Scientist: The starting design is an antibody Fv against the PA domain of human E3 ubiquitin-protein ligase RNF149.

Target: SSPKEGAHGLVGVPWAPGGDLEGCAPDTRFFVPEPGGRGAAPWVALVARGGCTFKDKVLVAARRNASAVVLYNEERYGNITLPMSHAGTGNIVVIMISYPKGREILELV

Starting design: VH: QVQLVQSGAEVKKPGSSVKVSCKASGYISTMYLMHWVRQAPGQGLEWIGVIDLKRGKPAYNQKFKGRATITADKSTSTAYMELSSLRSEDTAVYYCARTNLLSTVVNTLFDVWGQGTLVTVSS VL: QIQLTQSPSSLSASVGDRVTITCSASSSVYSLYWYQQKPGKAPKAWIYKASNKASGVPSRFSGSGSGTDYTLTISSLQPEDFATYYCQQSSSDGITFGGGTKVEIK

Here is the predicted structure of the unmutated complex.
Amino acid sequence: SSPKEGAHGLVGVPWAPGGDLEGCAPDTRFFVPEPGGRGAAPWVALVARGGCTFKDKVLVAARRNASAVVLYNEERYGNITLPMSHAGTGNIVVIMISYPKGREILELV
Amino acid sequence: QVQLVQSGAEVKKPGSSVKVSCKASGYISTMYLMHWVRQAPGQGLEWIGVIDLKRGKPAYNQKFKGRATITADKSTSTAYMELSSLRSEDTAVYYCARTNLLSTVVNTLFDVWGQGTLVTVSS
Amino acid sequence: QIQLTQSPSSLSASVGDRVTITCSASSSVYSLYWYQQKPGKAPKAWIYKASNKASGVPSRFSGSGSGTDYTLTISSLQPEDFATYYCQQSSSDGITFGGGTKVEIK
Repeated sequence: SSPKEGAHGLVGVPWAPGGDLEGCAPDTRFFVPEPGGRGAAPWVALVARGGCTFKDKVLVAARRNASAVVLYNEERYGNITLPMSHAGTGNIVVIMISYPKGREILELV
Repeated sequence: QVQLVQSGAEVKKPGSSVKVSCKASGYISTMYLMHWVRQAPGQGLEWIGVIDLKRGKPAYNQKFKGRATITADKSTSTAYMELSSLRSEDTAVYYCARTNLLSTVVNTLFDVWGQGTLVTVSS
Repeated sequence: QIQLTQSPSSLSASVGDRVTITCSASSSVYSLYWYQQKPGKAPKAWIYKASNKASGVPSRFSGSGSGTDYTLTISSLQPEDFATYYCQQSSSDGITFGGGTKVEIK
């Protein structure tokens, strides 16, 4: 399941002193686990739905050189996911997953 | 329910150091941040810094960088804040407070606070 | 680092009054939070992300604002609302609090 979907790269999560995981602030930084080698490895930004548009989150992640964005839904929606829009993201793949799946991945990384 | 329990009050002399502990009890996960915030008598709240318990990575208010050291022992769910080169203006109640990373999308920044630890610096 | 200026620093009002507390940031902030603190107690989370009430917060409390200007409003002040209220922001450079607003009941 989730580890297999991450085979193309590492999972990075927003890191902020306040714990914001939405990836909306223009200066958002990401914690990316070390790849165990040298050089930059591809990584996928895992961000929470909310606070700003999907385009905003993709732009923020792309400025930090994420290869793709995985968006997880809000807790109140349970297992529900939304249809994804690909407009305006350039070369960045955007995927939506459910809240329980997003939480599972957060606990692994 | 989660509680944060801090070590007891301390009386210190100028120039010395103090180390305050904050132990989380109840249901515990490593998916939270532990913050340190102080409040001098009659004054407002001042953020000292934070540690990510899962990753062990601290961050500091620039004002305290060089004097404050924040650490954690995730096996005991305990965070520590050490402040060195104490001065009388460091007299304050020191709080730990947490951010639950699993619910920060829809919840408050500091959702659980410790009871506070009074540190008095006097000669 | 972003500075938060709260106004007023203190106020005294009657039970039933509408009370408004402001918090102004030195530059635009993404998220703003409010805390209530009673004497001798740790602060309590009150409002998150500018306008959302924390669990257990009475309906008479509301928050609003965006960018640099934020408010906390108590629509009908009650005796139990005596406390100091703090705003707080988080950015990549760290966390700052406003100076506090002490609310006293006449």

How does it sit?

Colleague: It surrounds an exposed target loop. I label binder residues HC or LC for heavy or light chain, numbered sequentially along each; unlabelled residues are the target's. HC Trp47 and HC Val50 rest against Pro17, whose backbone hydrogen-bonds to HC His35. LC Ser90 bonds to the Gly18 backbone, and HC Leu101 meets Gly19.

On one side, HC Lys54 hydrogen-bonds to the backbones of Leu106, Glu107 and Val109, HC Met31 lies against Leu106 and Glu107, HC Arg55 meets Phe31, and the HC Leu102 backbone bonds to Tyr99. On the other, LC Tyr30 and LC Lys49 engage Glu22, while LC Ser92 bonds to Asp27 and Arg29.

All structures and binding effects here are computed predictions, not laboratory measurements.

Scientist: What happens in the first trial, HC Leu33→Phe/HC Lys54→Leu?

Colleague: Predicted binding is much weaker. HC Leu33 originally grazes the Pro17 loop, and leucine at HC 54 cannot supply lysine's side-chain hydrogen bonds. The mutant has no reliable placement, however, so neither mutation can be singled out.

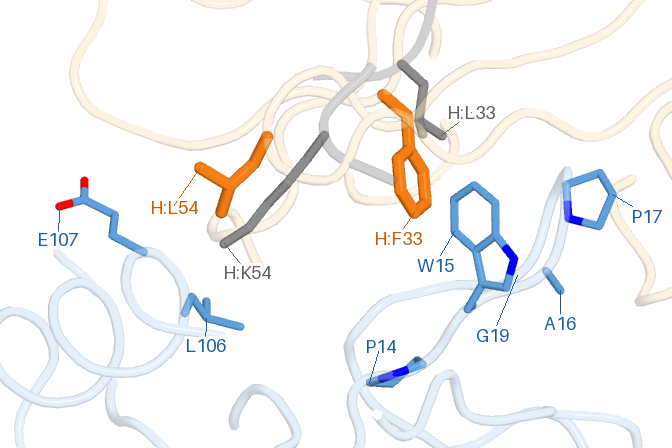
HC Leu33→Phe/HC Lys54→Leu near Trp15, Pro17 and Glu107, with old side chains gray, new ones orange and target residues blue. Dashes in these pictures mark polar contacts in a single prediction; only those that persist from model to model count as bonds in the text.

Scientist: And HC Asp52→Val/HC Leu109→Gln/LC Ser92→Trp?

Colleague: Predicted binding is essentially unchanged. The valine settles against Trp15 and the glutamine bonds to the Gly18 backbone. The new tryptophan trades hydrogen bonds with Asp27 and Arg29 for contact with Trp15, Ala16 and Arg29. Gains and losses may cancel.

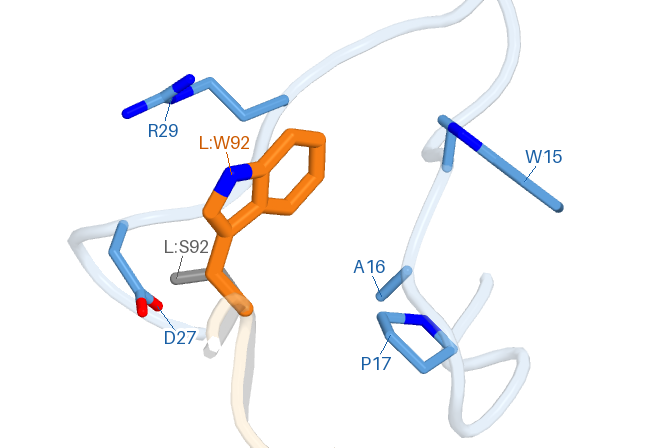
LC Ser92→Trp beside Trp15, Asp27 and Arg29.

Scientist: What about HC Val105→Arg/LC Ser92→Thr/LC Asp93→Thr?

Colleague: The modelled interaction gets stronger, and this becomes the incumbent, the design that subsequent mutations build on. LC Thr92 keeps a hydrogen bond to Asp27 and adds packing there, though the Arg29 bond goes. LC Thr93 now brushes Pro17, while neither residue at HC 105 makes lasting contact. A more positive binder may suit this acidic site, but no mutation is isolated.

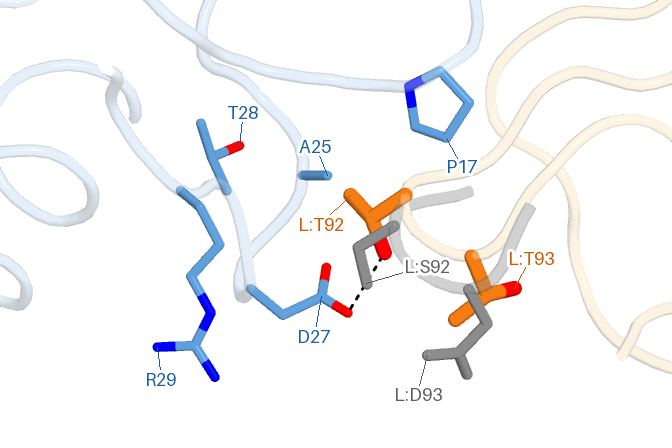
LC Ser92→Thr/LC Asp93→Thr near Pro17, Asp27 and Arg29.

Scientist: How does LC Tyr30→Ser fare?

Colleague: It comes out about level with the incumbent in the prediction. The tyrosine in CDR-L1 hydrogen-bonds to Glu22 and leans on Cys24 and Gly51. The short serine keeps none of this, suggesting those contacts are dispensable.

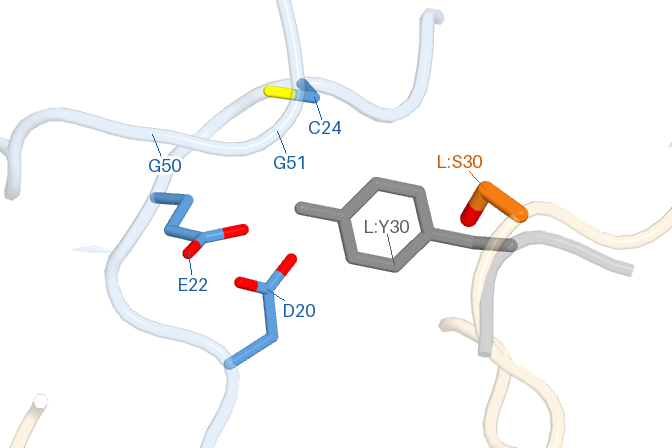
LC Tyr30→Ser with Glu22, Cys24 and Gly51.

Scientist: And the pair HC Leu33→Tyr/LC Tyr30→Ser?

Colleague: Predicted binding hardly moves. The new ring lies against Trp15 and Gly19, where leucine only skims the loop. LC Ser30 again loses touch, and HC Met31 and HC Lys54 lose interactions with Glu107, possibly offsetting the added packing.

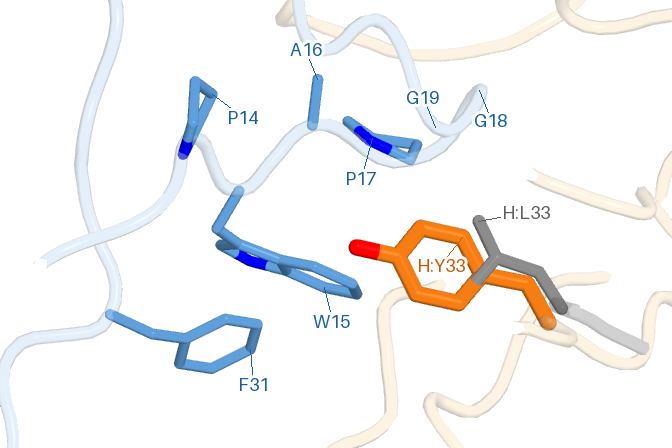
HC Leu33→Tyr near Trp15, Pro17 and Gly19.

Scientist: What does HC Thr108→Gly do in CDR-H3?

Colleague: The modelled interaction stays about as strong. Threonine covers Gly18, Gly19 and Asp20; glycine instead makes a backbone-to-backbone hydrogen bond with Gly18. The side chain appears optional.

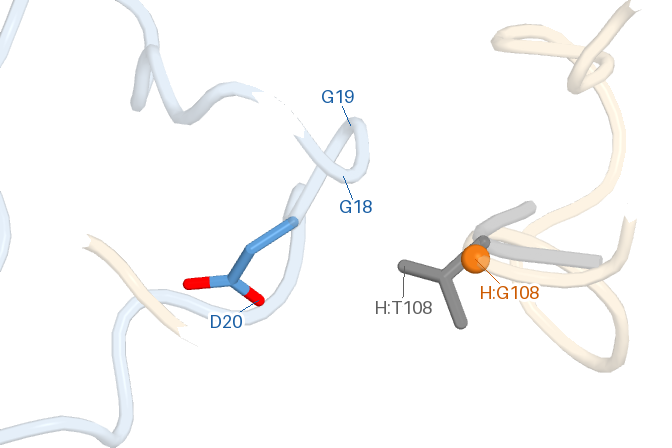
HC Thr108→Gly beside Gly18, Gly19 and Asp20.

Scientist: And LC Gly94→Ser in CDR-L3?

Colleague: Predicted binding is about the same. Both residues only graze Pro17, so there seems to be room for a small side chain but little for it to grip.

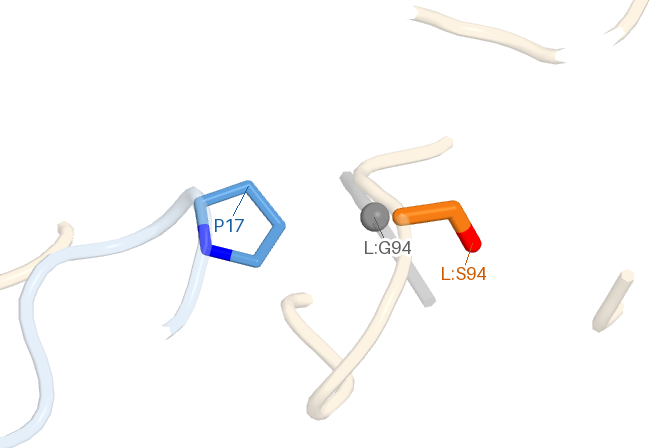
LC Gly94→Ser next to Pro17.

Scientist: What comes of HC Lys54→Leu/HC Thr99→Ile/LC Tyr30→Ser?

Colleague: That combination is predicted to impair binding. Lysine's amino group donates hydrogen bonds to the backbones of Glu107 and Val109, whereas leucine merely brushes Leu106 and Val109. The isoleucine moves closer against Gly18, the serine loses contact, and HC Leu102 loses its Tyr99 bond. Since the serine is tolerated alone, removing the lysine is a plausible cause.

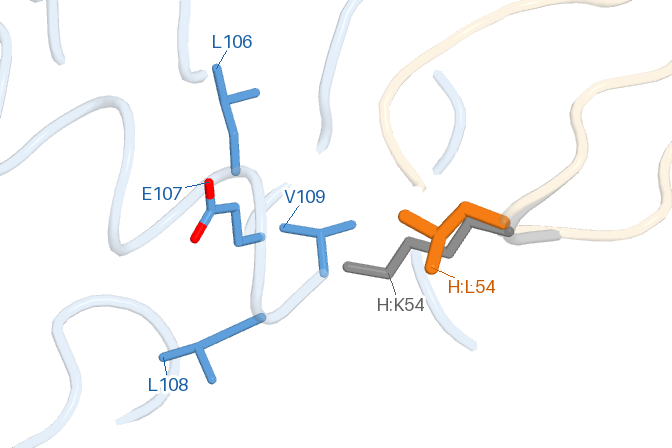
HC Lys54→Leu near Leu106, Glu107 and Val109.

Scientist: How about HC Asn107→Glu/LC Thr92→Ile?

Colleague: The prediction shows no clear change in binding. The asparagine's faint contacts along Gly18 to Leu21 vanish with glutamate. Isoleucine cannot hydrogen-bond to Asp27 through its side chain but rests against Asp27 and Arg29, so packing may substitute there.

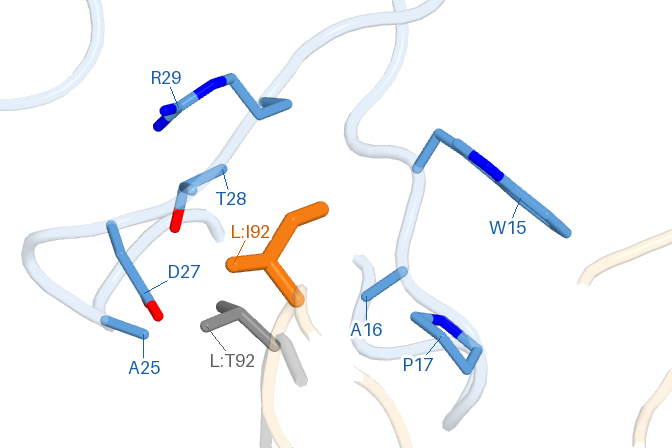
LC Thr92→Ile beside Asp27, Thr28 and Arg29.

Scientist: What does LC Gly94→Pro give?

Colleague: Predicted binding is reduced. The light touch on Pro17 disappears, as do HC Asp52's packing against Trp15 and HC Lys54's bond to Val109, although other contacts form. Because serine is tolerated, proline's constrained backbone may be what disturbs this loop.

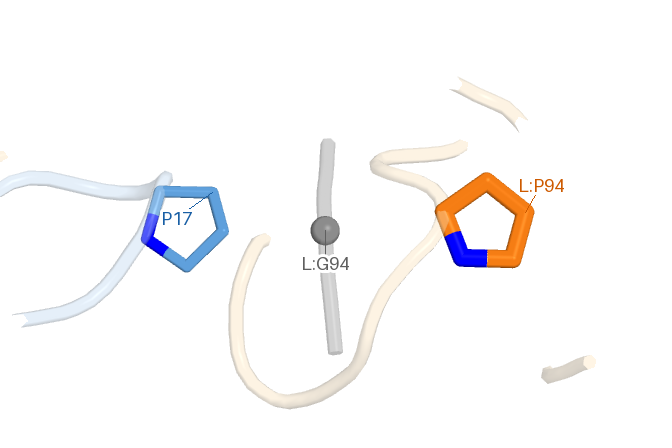
LC Gly94→Pro next to Pro17.

Scientist: And HC Lys54→Arg/HC Arg55→Tyr/HC Leu101→Tyr?

Colleague: It comes out far behind in the prediction. In the incumbent, the lysine bonds to Glu107 and Val109, the arginine meets Phe31, and the leucine sits against Gly19 and Leu21. Bulkier groups may fit poorly, but the mutant's position is too uncertain to say which matters.

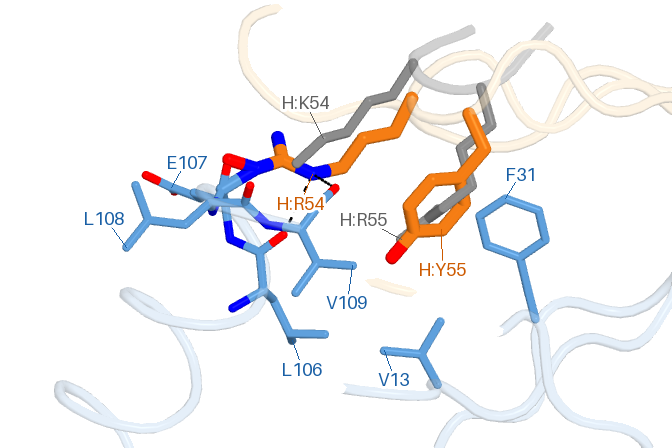
HC Lys54→Arg/HC Arg55→Tyr near Phe31, Glu107 and Val109.

Scientist: What if two earlier mutations are combined, HC Thr108→Gly/LC Tyr30→Ser?

Colleague: Predicted binding is roughly unchanged. The glycine now only grazes Gly18, the serine gives up the tyrosine's contacts, and HC Asn107 gains a bond to the Asp20 backbone. Even together, the two original side chains seem expendable.

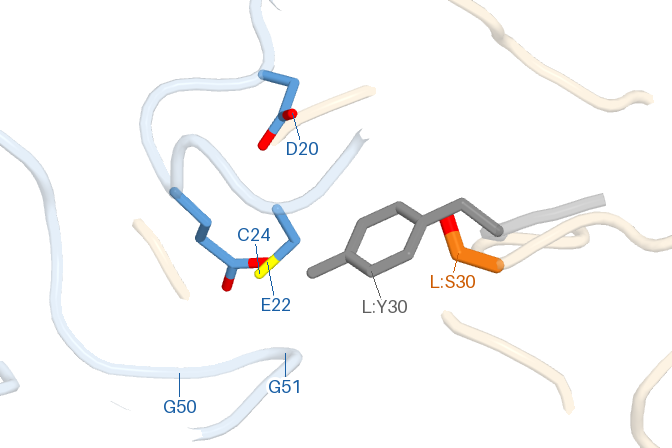
LC Tyr30→Ser with Asp20, Glu22 and Cys24.

Scientist: How does HC Ser103→Ile/HC Thr104→Val/HC Asn107→Gln compare?

Colleague: The modelled interaction gets weaker. HC 103 still skims Glu75, HC 104 still meets Ala48 and Tyr72, and glutamine turns a faint contact into a bond with the Leu21 backbone. Bonds to Val109 and Glu22 disappear elsewhere, but that also happens in a neutral trial, so the contacts leave this result unexplained.

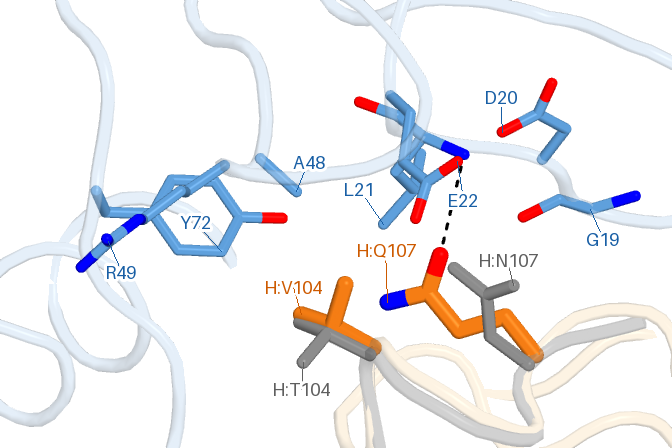
HC Thr104→Val/HC Asn107→Gln near Leu21, Ala48 and Tyr72.

Scientist: And LC Tyr30→Met/LC Thr92→Tyr?

Colleague: Predicted binding is weaker. Methionine only brushes Cys24 and Ala25. The new tyrosine spreads across Trp15, Ala16 and the Asp27 region, hydrogen-bonding to Asp20 instead of Asp27, while HC Thr108 loses packing on Gly18 and Asp20. The ring may crowd its neighbours; a broader footprint need not fit better.

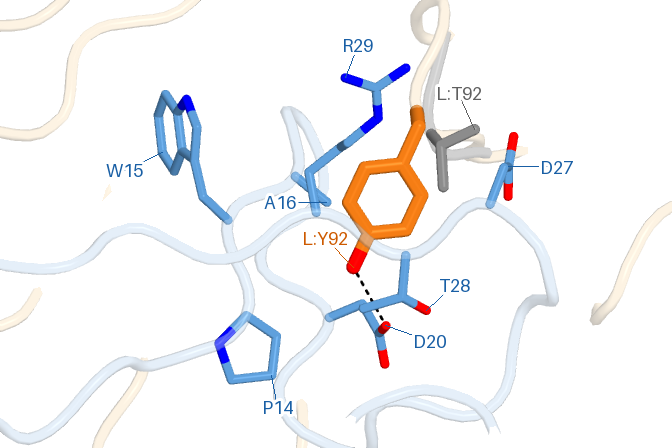
LC Thr92→Tyr among Trp15, Asp20, Asp27 and Arg29.

Scientist: What does HC Thr99→Ile do alone?

Colleague: It leaves predicted binding about where it is. Isoleucine presses against Gly18, which threonine scarcely reaches, without evident benefit. Both companions of HC Lys54→Leu in the earlier triple are thus tolerated singly, strengthening the inference that the lysine matters.

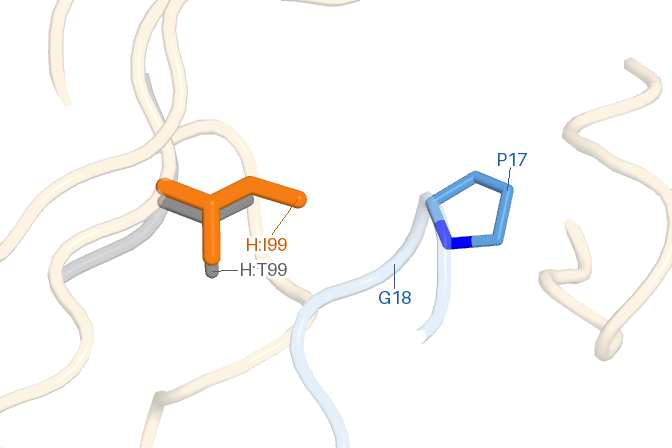
HC Thr99→Ile beside Pro17 and Gly18.

Scientist: What about HC Leu33→Phe/LC Ser90→Ala?

Colleague: Predicted binding is improved, and both mutations join the incumbent. Phenylalanine replaces leucine's glancing contacts with packing against Trp15, Pro17 and Gly19, and HC Asp52 gains a hydrogen bond to Trp15. Alanine, like the incumbent's serine, just touches Gly18.

An aromatic face suits proline and exposed glycine backbone, but it cannot take sole credit. Tyrosine here brings no gain alongside LC Tyr30→Ser, and phenylalanine falls far behind alongside HC Lys54→Leu, so any benefit seems to depend on context.

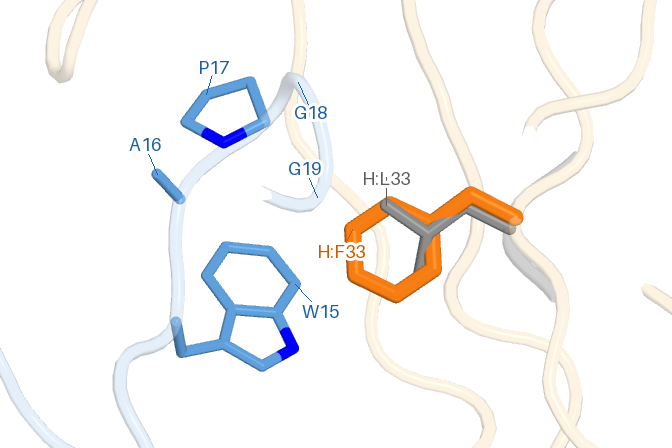
HC Leu33→Phe near Trp15, Pro17 and Gly19.

Scientist: And HC Pro58→Asn in CDR-H2?

Colleague: It comes out slightly ahead in the prediction and is kept. Either residue only grazes Trp15, but HC Phe33 now also reaches Gly18. Releasing proline's constraint may let nearby residues settle; direct contact does not explain the gain.

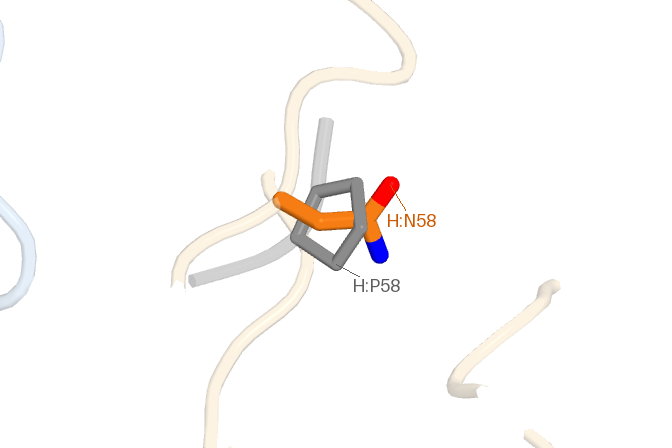
HC Pro58→Asn, with no target residue near enough to be drawn.

Scientist: How does HC Met31→Leu/HC Thr108→Gly fare?

Colleague: The modelled interaction is about as strong as the incumbent's. Leucine preserves methionine's contacts with Leu106 and Glu107, suggesting either hydrophobic side chain serves. Glycine gives up threonine's packing, while HC Asn107 again bonds to the Asp20 backbone.

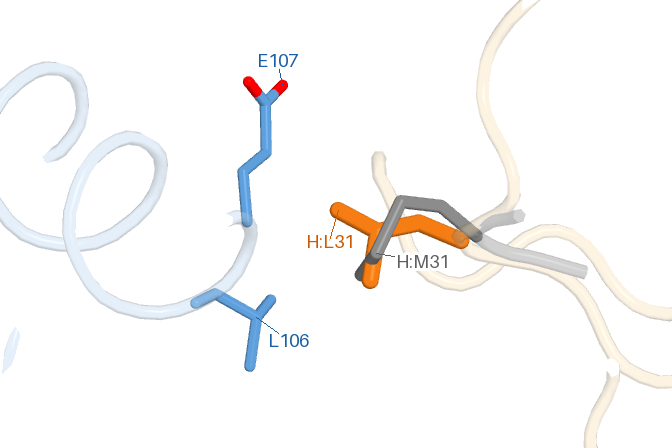
HC Met31→Leu beside Leu106 and Glu107.

Scientist: Which design is best overall?

Colleague: The one carrying HC Leu33→Phe/HC Pro58→Asn/HC Val105→Arg/LC Ser90→Ala/LC Ser92→Thr/LC Asp93→Thr. Its predicted binding is much stronger than the starting design's, and its interface is modelled with confidence.

Final design: VH: QVQLVQSGAEVKKPGSSVKVSCKASGYISTMYFMHWVRQAPGQGLEWIGVIDLKRGKNAYNQKFKGRATITADKSTSTAYMELSSLRSEDTAVYYCARTNLLSTRVNTLFDVWGQGTLVTVSS VL: QIQLTQSPSSLSASVGDRVTITCSASSSVYSLYWYQQKPGKAPKAWIYKASNKASGVPSRFSGSGSGTDYTLTISSLQPEDFATYYCQQASTTGITFGGGTKVEIK

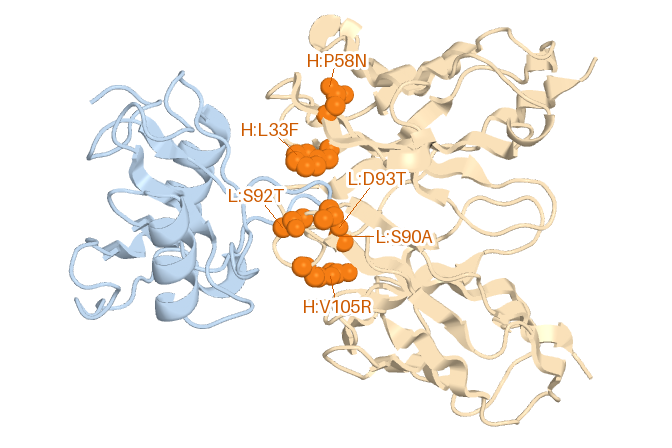
The whole final complex, with the target pale blue, the binder pale orange and side chains that differ from the start as orange spheres.

Scientist: So what does this target want from a binder?

Colleague: The predictions favor a largely nonpolar cradle for the loop from Trp15 to Gly19, formed by HC Phe33, HC Trp47, HC Val50, HC Ala59 and HC Leu101, with HC Asp52 hydrogen-bonding to Trp15. Beside it, they favor hydrogen-bond donors for the target backbone, HC Lys54 at Glu107 and HC Arg55 at Val109, with methionine or leucine at HC 31 and HC Leu102 against Tyr99 and Arg103.

Along the acidic side, the best model has LC Lys49 in a salt bridge with Glu22 and LC Thr92 bonding to Asp27, though isoleucine appears tolerated at LC 92. The side chains of LC Tyr30 and HC Thr108 seem optional despite their contacts.

The predictions argue against proline at LC 94 and against replacing HC Lys54, since every combination doing so falls behind. They also suggest caution with tyrosine at HC 55, HC 101 or LC 92, and with changing HC 103, HC 104 and HC 107 together, although that evidence comes only from grouped mutations.